# Shaping a nanobody against HscB

The target is the co-chaperone protein HscB homolog from Pseudomonas entomophila. The site is a largely helical surface with an adjoining loop, mixing hydrophobic and charged side chains.

Target sequence: MGTPCHYALFDLQPAFRLDLDKLAVRYRELAREVHPDRFADASEREQRVALEKSAALNDAYQTLRSAPRRARYLLAIGGHEVPQEVTVHDPDFLLQQMQWREELEELQDEADLDGVGVFKKRLKVAQDTLNDDFADCWDDAAQRDKAERLMRRMQFLDKLAQEVRQLEERLDD

Starting nanobody: QVQLVESGGALVQPGGSLRLSCAASGFAFSSNTIRWYRQAPGKEREWVATILLTLGIMAYEDSVKGRFTISRDDARNTVYLQMNSLKPEDTAVYYCAKSGGGEAGGDDDYSWGQGTQVTVSS

Structure prediction before any mutation:
Amino acid sequence: MGTPCHYALFDLQPAFRLDLDKLAVRYRELAREVHPDRFADASEREQRVALEKSAALNDAYQTLRSAPRRARYLLAIGGHEVPQEVTVHDPDFLLQQMQWREELEELQDEADLDGVGVFKKRLKVAQDTLNDDFADCWDDAAQRDKAERLMRRMQFLDKLAQEVRQLEERLDD
Amino acid sequence: QVQLVESGGALVQPGGSLRLSCAASGFAFSSNTIRWYRQAPGKEREWVATILLTLGIMAYEDSVKGRFTISRDDARNTVYLQMNSLKPEDTAVYYCAKSGGGEAGGDDDYSWGQGTQVTVSS
């Protein structure tokens, strides 16, 4: 008995390029139909099971709607364990990480809201490029190492995007 | 090709029981969601019950909760709707449906069966 695939929950085939609007519609339909409130008159055990299953449905949705999480998930179901805490040898990207971090710190120190806007646009372009590169190679066994490096680069840029949004909010009072 | 075939509809007295079947083919049964809908004359099709086969969740519209039970037989790729304590307002054509992996933009992306008539005479 295998673990249910996140894509199967939403009647989708595994792929990186995904119609996010369709995913959201299917999630909302399922969430409404299986909402824990429909089990309010059930036993405490049944109510707890309903909450756990609803949480699993939500986790699947949040995984597939996030490009870095979707990428990691695709690599994992392809029969390759993807450790979260593996040191990846990606020296060119380590230099880029340092550059991204230094630029963000400078924007924060100067409280440069216009500069944050420019940084966000550059970050979006970088994310789109990584997404396209991953989509083109993730299911090719010969490019597995490249796909894993791209996925880890996505993880970093996603975390950086969250930090930029937080900085923008603090400066745009 | 995706096919859903309903059967088991009949004429029954109030308080009676029926079991509907939805035989499915053309897709990976246990990795899918199957729904029952019904449509009474002059009314819109309404949701009745859902089975999310991947997670083993069964859910029901409020008016049928406690009376109807949806179940599965994986060996026969079949979903059942056991209907007990039937009432005249349960009279409808009953359809099973599957979410398709089809394009966005259709009226819906469900695949539908032909329907089976249930009549509860008062």

All structures and outcomes here are computed, and none comes from an experiment. Residues are numbered sequentially along each chain, without an antibody numbering scheme. Target residues are labelled as such, and all others belong to the binder. Each design modifies the baseline, the best nanobody so far.

## 1. I57L/G100L

In CDR2, I57 lies against target V34 and K53, while in CDR3 the G100 backbone hydrogen-bonds to target R26. What does leucine do at both positions?

Prediction: The pair is predicted to be neutral and is not kept. L57 adds target F39 to its contacts, and L100 retains the backbone bond. Exchanging isoleucine for its isomer may change the packing too little to matter.

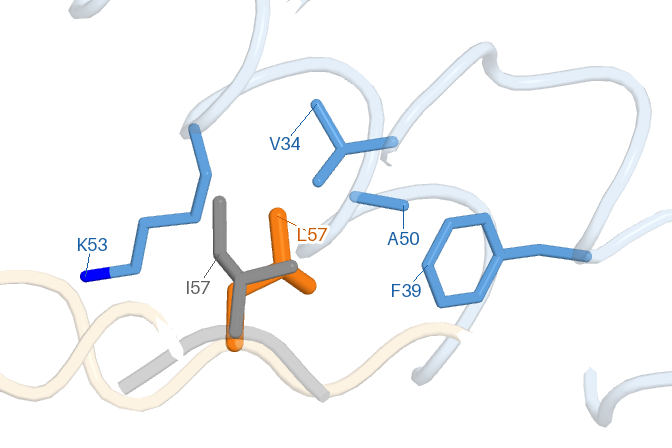
I57L is shown with the old side chain gray, the new one orange, and target V34, F39, A50 and K53 blue. Throughout, dashed lines are the polar contacts of just the one model drawn; some don't hold up in repeat predictions, and the text doesn't count them.

## 2. L52I/D109L

L52 in CDR2 grazes target L9 and L30, and D109 in CDR3 grazes target R26. How do these replacements fare?

Prediction: They are predicted to destabilize the complex and are dropped. No reliable binding arrangement emerges, so contacts cannot explain the loss.

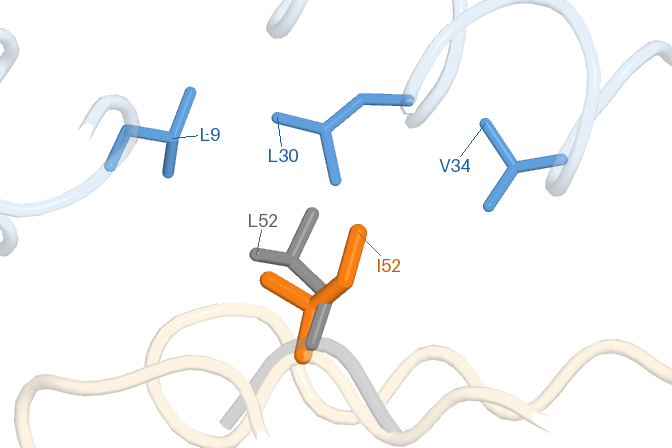
L52I appears beside target L9, L30 and V34.

## 3. I57F/G102V

I57 touches target V34 and K53, whereas G102 in CDR3 has no steady partner. What happens when both grow?

Prediction: This pair is predicted to stabilize the complex greatly and becomes the baseline. F57 additionally reaches target F39, V49 and A50. V102 meets target L12, K22 and L23 and forms a backbone-to-backbone hydrogen bond with target D19. Both probably bury more nonpolar surface, though their contributions cannot be separated.

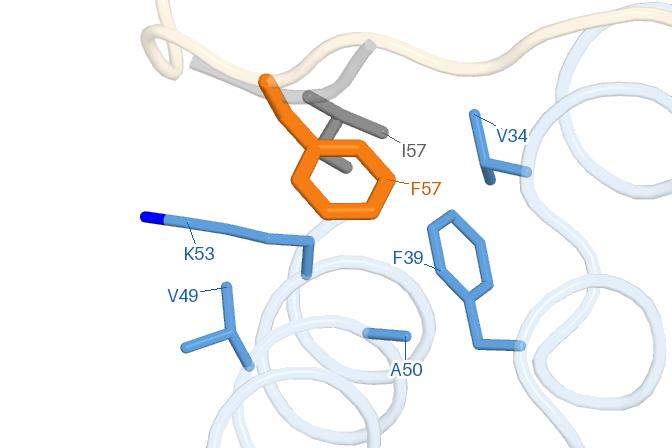
I57F is drawn with target V34, F39, V49, A50 and K53.

## 4. E103N

E103 in CDR3 rests against target L12. Does a shorter, uncharged side chain make a difference?

Prediction: The replacement is predicted to be neutral, so the baseline stands. N103 keeps that contact and hydrogen-bonds to the backbone of target Q13. Meanwhile V102 loses target L12, which may offset the gain.

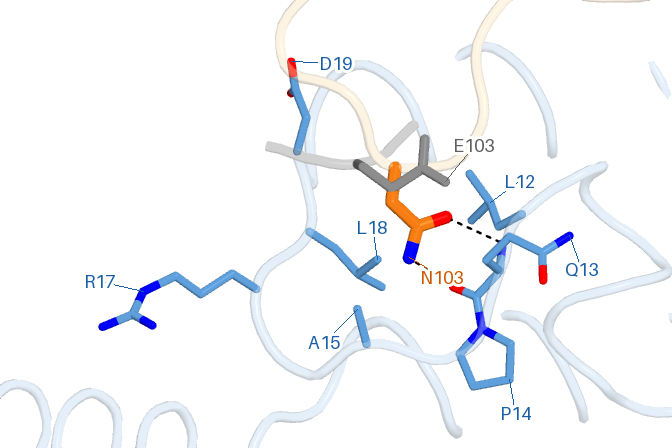
E103N appears along the target loop, including L12, Q13 and A15.

## 5. G101D

G101 in CDR3 only brushes target D11 and L12. What does adding a carboxylate do?

Prediction: Stability is predicted to stay about the same, and G101 remains. D101 makes only glancing contact with target L12 and R26, apparently finding no firm partner in this version of the loop.

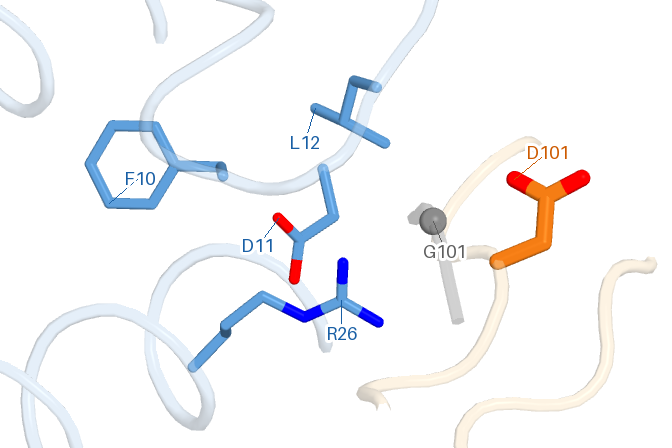
G101D is shown near target F10, D11, L12 and R26.

## 6. S99P/G101D

S99 in CDR3 hydrogen-bonds to target D11 and touches target R26, while G101 skims target D11 and L12. What if proline accompanies the aspartate?

Prediction: The combination is predicted to be strongly deleterious and is discarded. The nanobody cannot be placed with confidence. Since G101D alone is neutral on this baseline, suspicion falls on proline, which removes a hydroxyl and restricts the backbone.

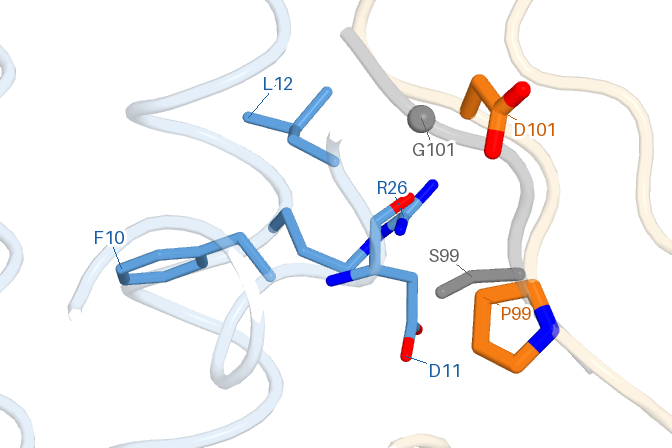
S99P/G101D is drawn with target F10, D11, L12 and R26.

## 7. V102Y

V102 sits against target L12, K22 and L23, with a backbone bond to target D19. How does tyrosine compare?

Prediction: Tyrosine is predicted to be beneficial and joins the baseline. It preserves those contacts and adds target R26. The broad ring probably covers more of the leucines and the nonpolar stems of lysine and arginine.

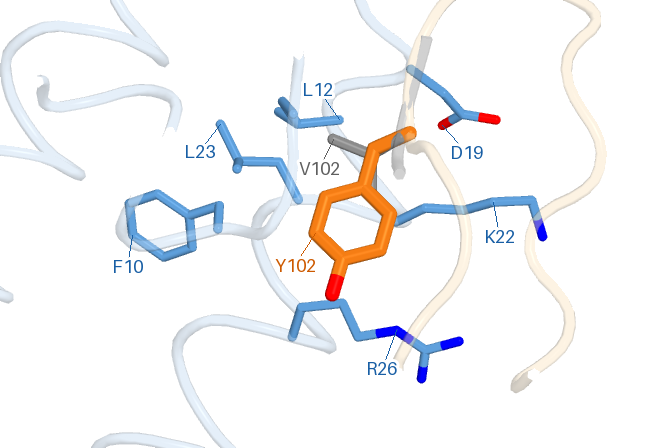
V102Y appears among target L12, D19, K22, L23 and R26.

## 8. Y102V/D109L

Y102 contacts target L12, D19, K22, L23 and R26, while D109 just reaches target R26. What follows from making both aliphatic?

Prediction: A large destabilization is predicted, and the baseline stays. V102 gives up target R26. L109 gains target K22 and V25 and a backbone bond to target R26, but neighboring D108 loses its salt bridge to target K22. Undoing design 7 likely explains part of the loss, and the broken bridge may add to it.

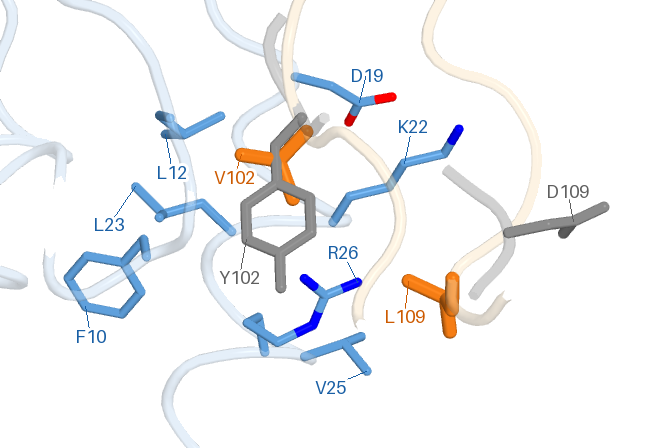
Y102V/D109L is shown with target L12, K22, L23, V25 and R26.

## 9. G101D/E103N

G101 now grazes target L12, and E103 lightly touches target L12, R17 and D19. What do these two replacements do on either side of Y102?

Prediction: Together they are predicted to stabilize the complex, and both are carried forward. Each touches target L12 and hydrogen-bonds to the backbone of target Q13, while Y102 now bonds to the backbone at target D19 and L23. Neither helps alone beside V102, so these short polar groups may need each other, the tyrosine, or both.

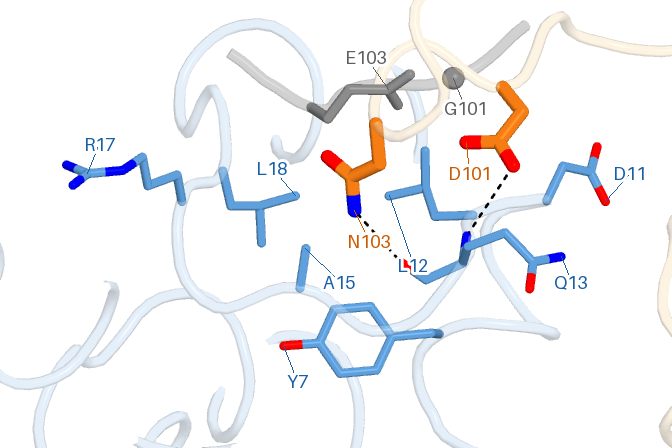
G101D/E103N appears beside target D11, L12, Q13 and A15.

## 10. T54K/Y102L

T54 in CDR2 touches target A8. Y102 nestles among target L12, L18, D19, K22 and R26 and bonds twice to the target backbone. How do lysine and leucine compare?

Prediction: The pair is predicted to be strongly deleterious and is dropped. K54 adds target P4. L102 retains much of the packing but neither hydrogen bond, and D101 releases target Q13. Weaker CDR3 anchoring is a plausible cause, though lysine may contribute.

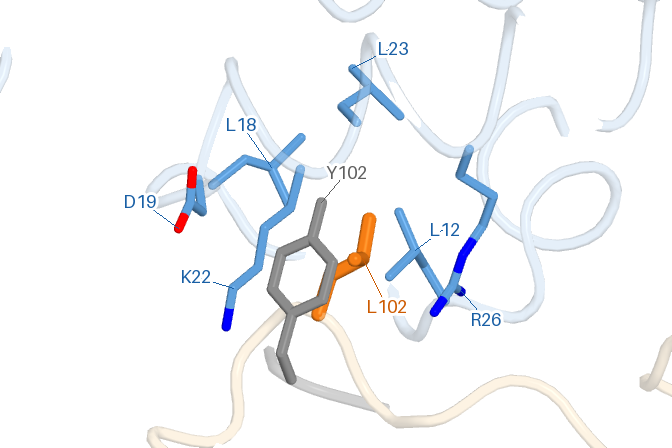
Y102L is drawn with target L12, L18, D19, K22, L23 and R26.

## 11. D101S/Y102L

D101 bonds to the target backbone at Q13, and Y102 does so at target D19 and L23. What happens with smaller side chains at both?

Prediction: This design is predicted to be deleterious, though with some doubt, and is not adopted. S101 merely brushes target D11. L102 touches target L12, K22 and R26 and pairs its backbone with that of target D11. Such new bonds may only partly replace the old ones.

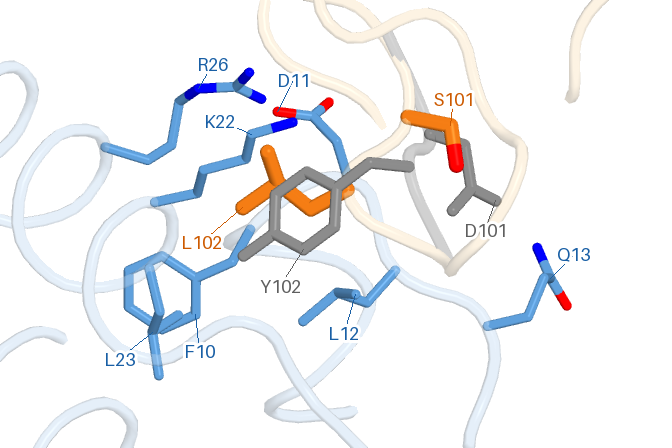
D101S/Y102L appears near target D11, L12, Q13, K22 and R26.

## 12. D101S

Besides its hydrogen bond, D101 has close contacts with target L12 and Q13. What does serine do on its own?

Prediction: Serine is predicted to destabilize the complex, so D101 stays. S101 bonds to the backbone of target D11 instead, and the packing disappears. It may be too short to reach the aspartate's partners.

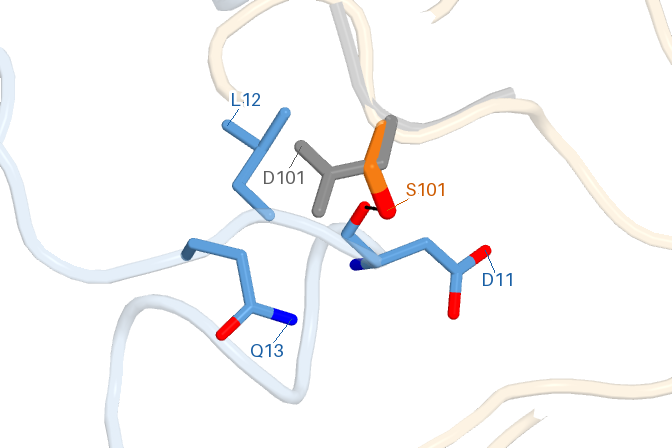
D101S is shown with target D11, L12 and Q13.

## 13. D101N/Y102V

D101 and Y102 both touch target L12 and together bond to target Q13, D19 and L23. What is the effect of asparagine and valine?

Prediction: They are predicted to destabilize the complex greatly, and neither is kept. N101 scarcely contacts target D11 and L12, while V102 meets target L12, K22 and R26 without hydrogen bonds. Losing polar anchors at both positions probably matters, but neither replacement is isolated.

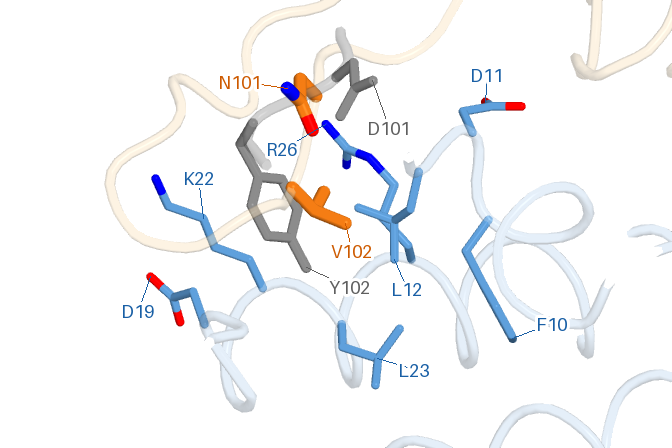
D101N/Y102V is drawn beside target D11, L12, D19, K22 and R26.

## 14. S99P/Y102V

S99 now rests on target D11, and Y102 bonds to target D19 and L23. How does the loop respond to proline and valine?

Prediction: A strongly deleterious effect is predicted, leaving the baseline unchanged. P99 touches target R26. V102 still packs widely but lacks the tyrosine's bonds, and D101 loses its bond to target Q13. Packing alone seems unable to make up for that network.

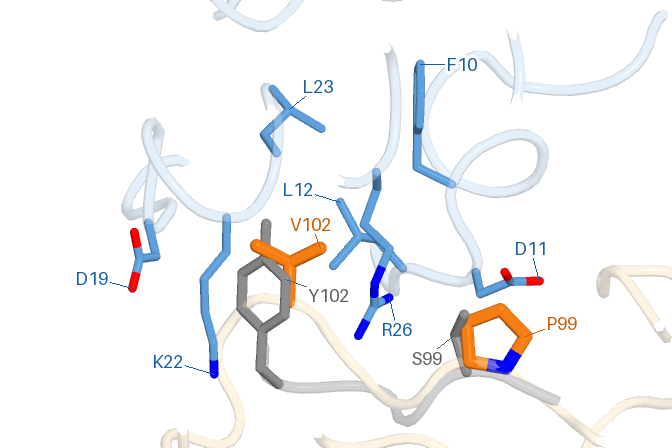
S99P/Y102V appears with target D11, L12, D19, K22, L23 and R26.

## 15. N103P

N103 touches target L12 and A15 and bonds to the backbone of target Q13. What does proline do here?

Prediction: Proline is predicted to be strongly deleterious, so N103 remains. The modelled placement is unreliable. Proline cannot donate a hydrogen bond and may also distort the loop.

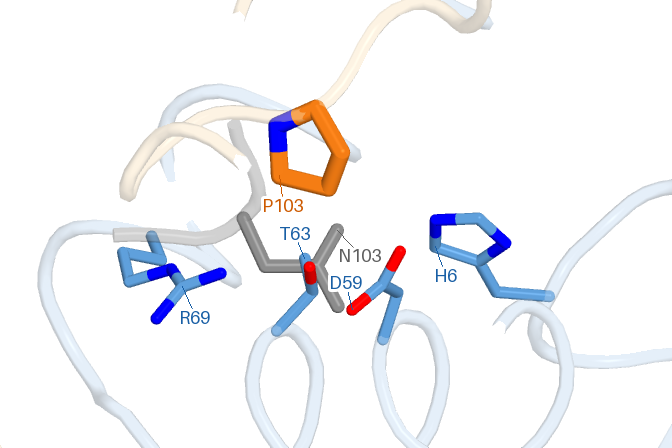
N103P is shown with the old binder overlaid on the new pose, near target H6, D59, T63 and R69.

## 16. L55D

L55 in CDR2 lies against target P4, L9 and K53. What comes of placing an acid near that lysine?

Prediction: The replacement is predicted to destabilize the complex and is discarded. D55 forms a salt bridge with target K53 but gives up the leucine's packing. The charge pair probably cannot repay the lost hydrophobic contact.

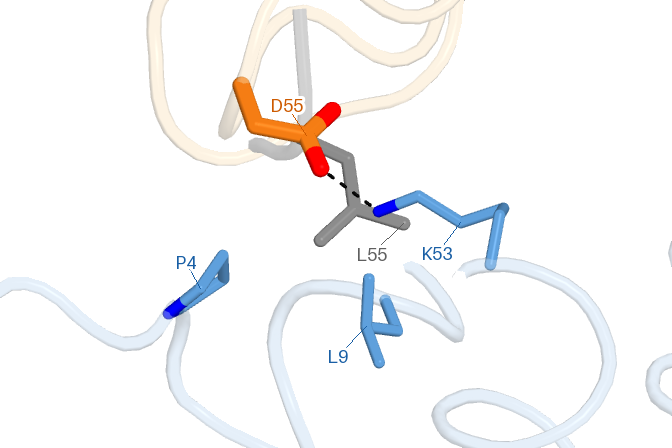
L55D is drawn with target P4, L9 and K53.

## 17. T54V/Y102L

T54 contacts target A8, while Y102 bonds to target D19 and L23. What if both become purely nonpolar?

Prediction: The pair is predicted to be deleterious, and the baseline holds. V54 adds target P4 and L9, but L102 lacks the tyrosine's bonds and D101 again releases target Q13. The loss is milder than in design 10, suggesting that valine suits this nonpolar patch better than lysine.

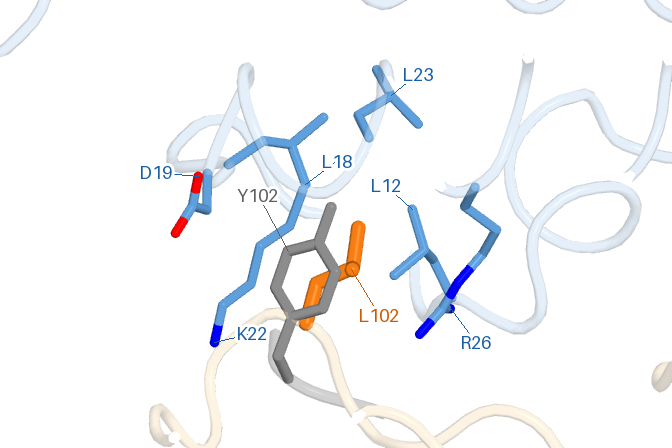
Y102L appears among target L12, L18, D19, K22, L23 and R26.

## 18. T33Y/F57W

In CDR1, the T33 backbone bonds to target D11, and in CDR2, F57 contacts target V34, F39, V49, A50 and K53. How do larger, aromatic side chains fare?

Prediction: They are predicted to destabilize the complex severely and are dropped. No dependable pose is found. Crowding at either position is possible, but there are no trustworthy contacts to confirm it.

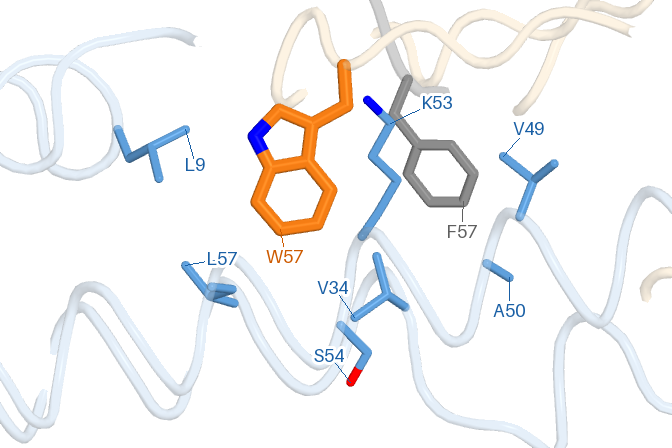
F57W is shown near target L9, V34, V49, A50 and K53.

## 19. L55F/M58N

L55 touches target P4, L9 and K53, while nearby M58 skims target F39. What do a ring and an amide change?

Prediction: The pair is predicted to be neutral and is not carried forward. F55 keeps the leucine's partners and adds target A56 and L57, while N58 stays marginal. Losses elsewhere, including the contact of N103 with target L12, may cancel the extra packing.

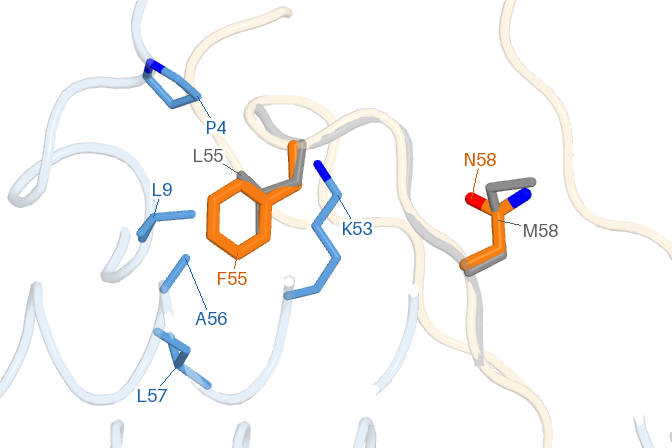
L55F/M58N is drawn with target P4, L9, K53, A56 and L57.

## The resulting nanobody

The best overall is design 9, carrying I57F/G101D/G102Y/E103N. It is predicted to form a far more stable complex than the starting nanobody.

Final sequence: QVQLVESGGALVQPGGSLRLSCAASGFAFSSNTIRWYRQAPGKEREWVATILLTLGFMAYEDSVKGRFTISRDDARNTVYLQMNSLKPEDTAVYYCAKSGDYNAGGDDDYSWGQGTQVTVSS

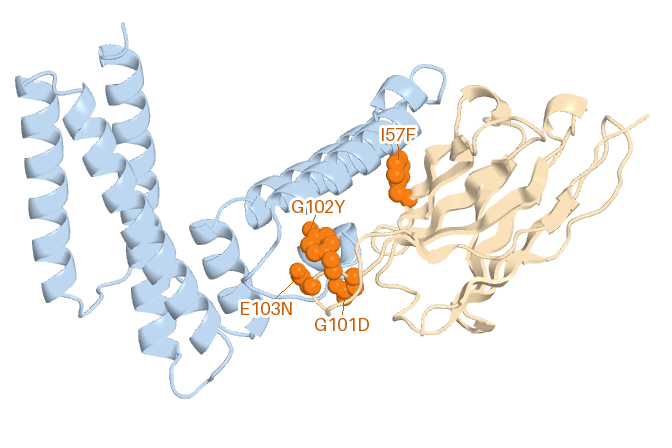
The whole complex shows the target in pale blue, the binder in pale orange, and side chains changed from the start as orange spheres.

## What this target wants

In CDR3, the predictions favor packing combined with hydrogen bonds to the target backbone. Tyrosine at 102 supplies both, lying against target L12, L18, K22 and R26 and bonding to target D19 and L23. The short polar side chains of D101 and N103, favored as a pair beside it, bond to target Q13.

In CDR2, they favor hydrophobic side chains: leucine at 55 against target P4, L9 and K53, with phenylalanine apparently tolerated, and phenylalanine at 57 against target V34, F39, V49 and A50, although F57 is never tested alone. Around these patches, R35 forms modelled salt bridges with target E29 and E33, D62 with target R38, and D108 with target R26, but none of these positions is varied.

The predictions argue against aspartate at 55, serine at 101, trading Y102 for an aliphatic residue, and proline at 103 and probably 99. L52I/D109L and T33Y/F57W are disfavored as pairs, with the responsible replacements unresolved.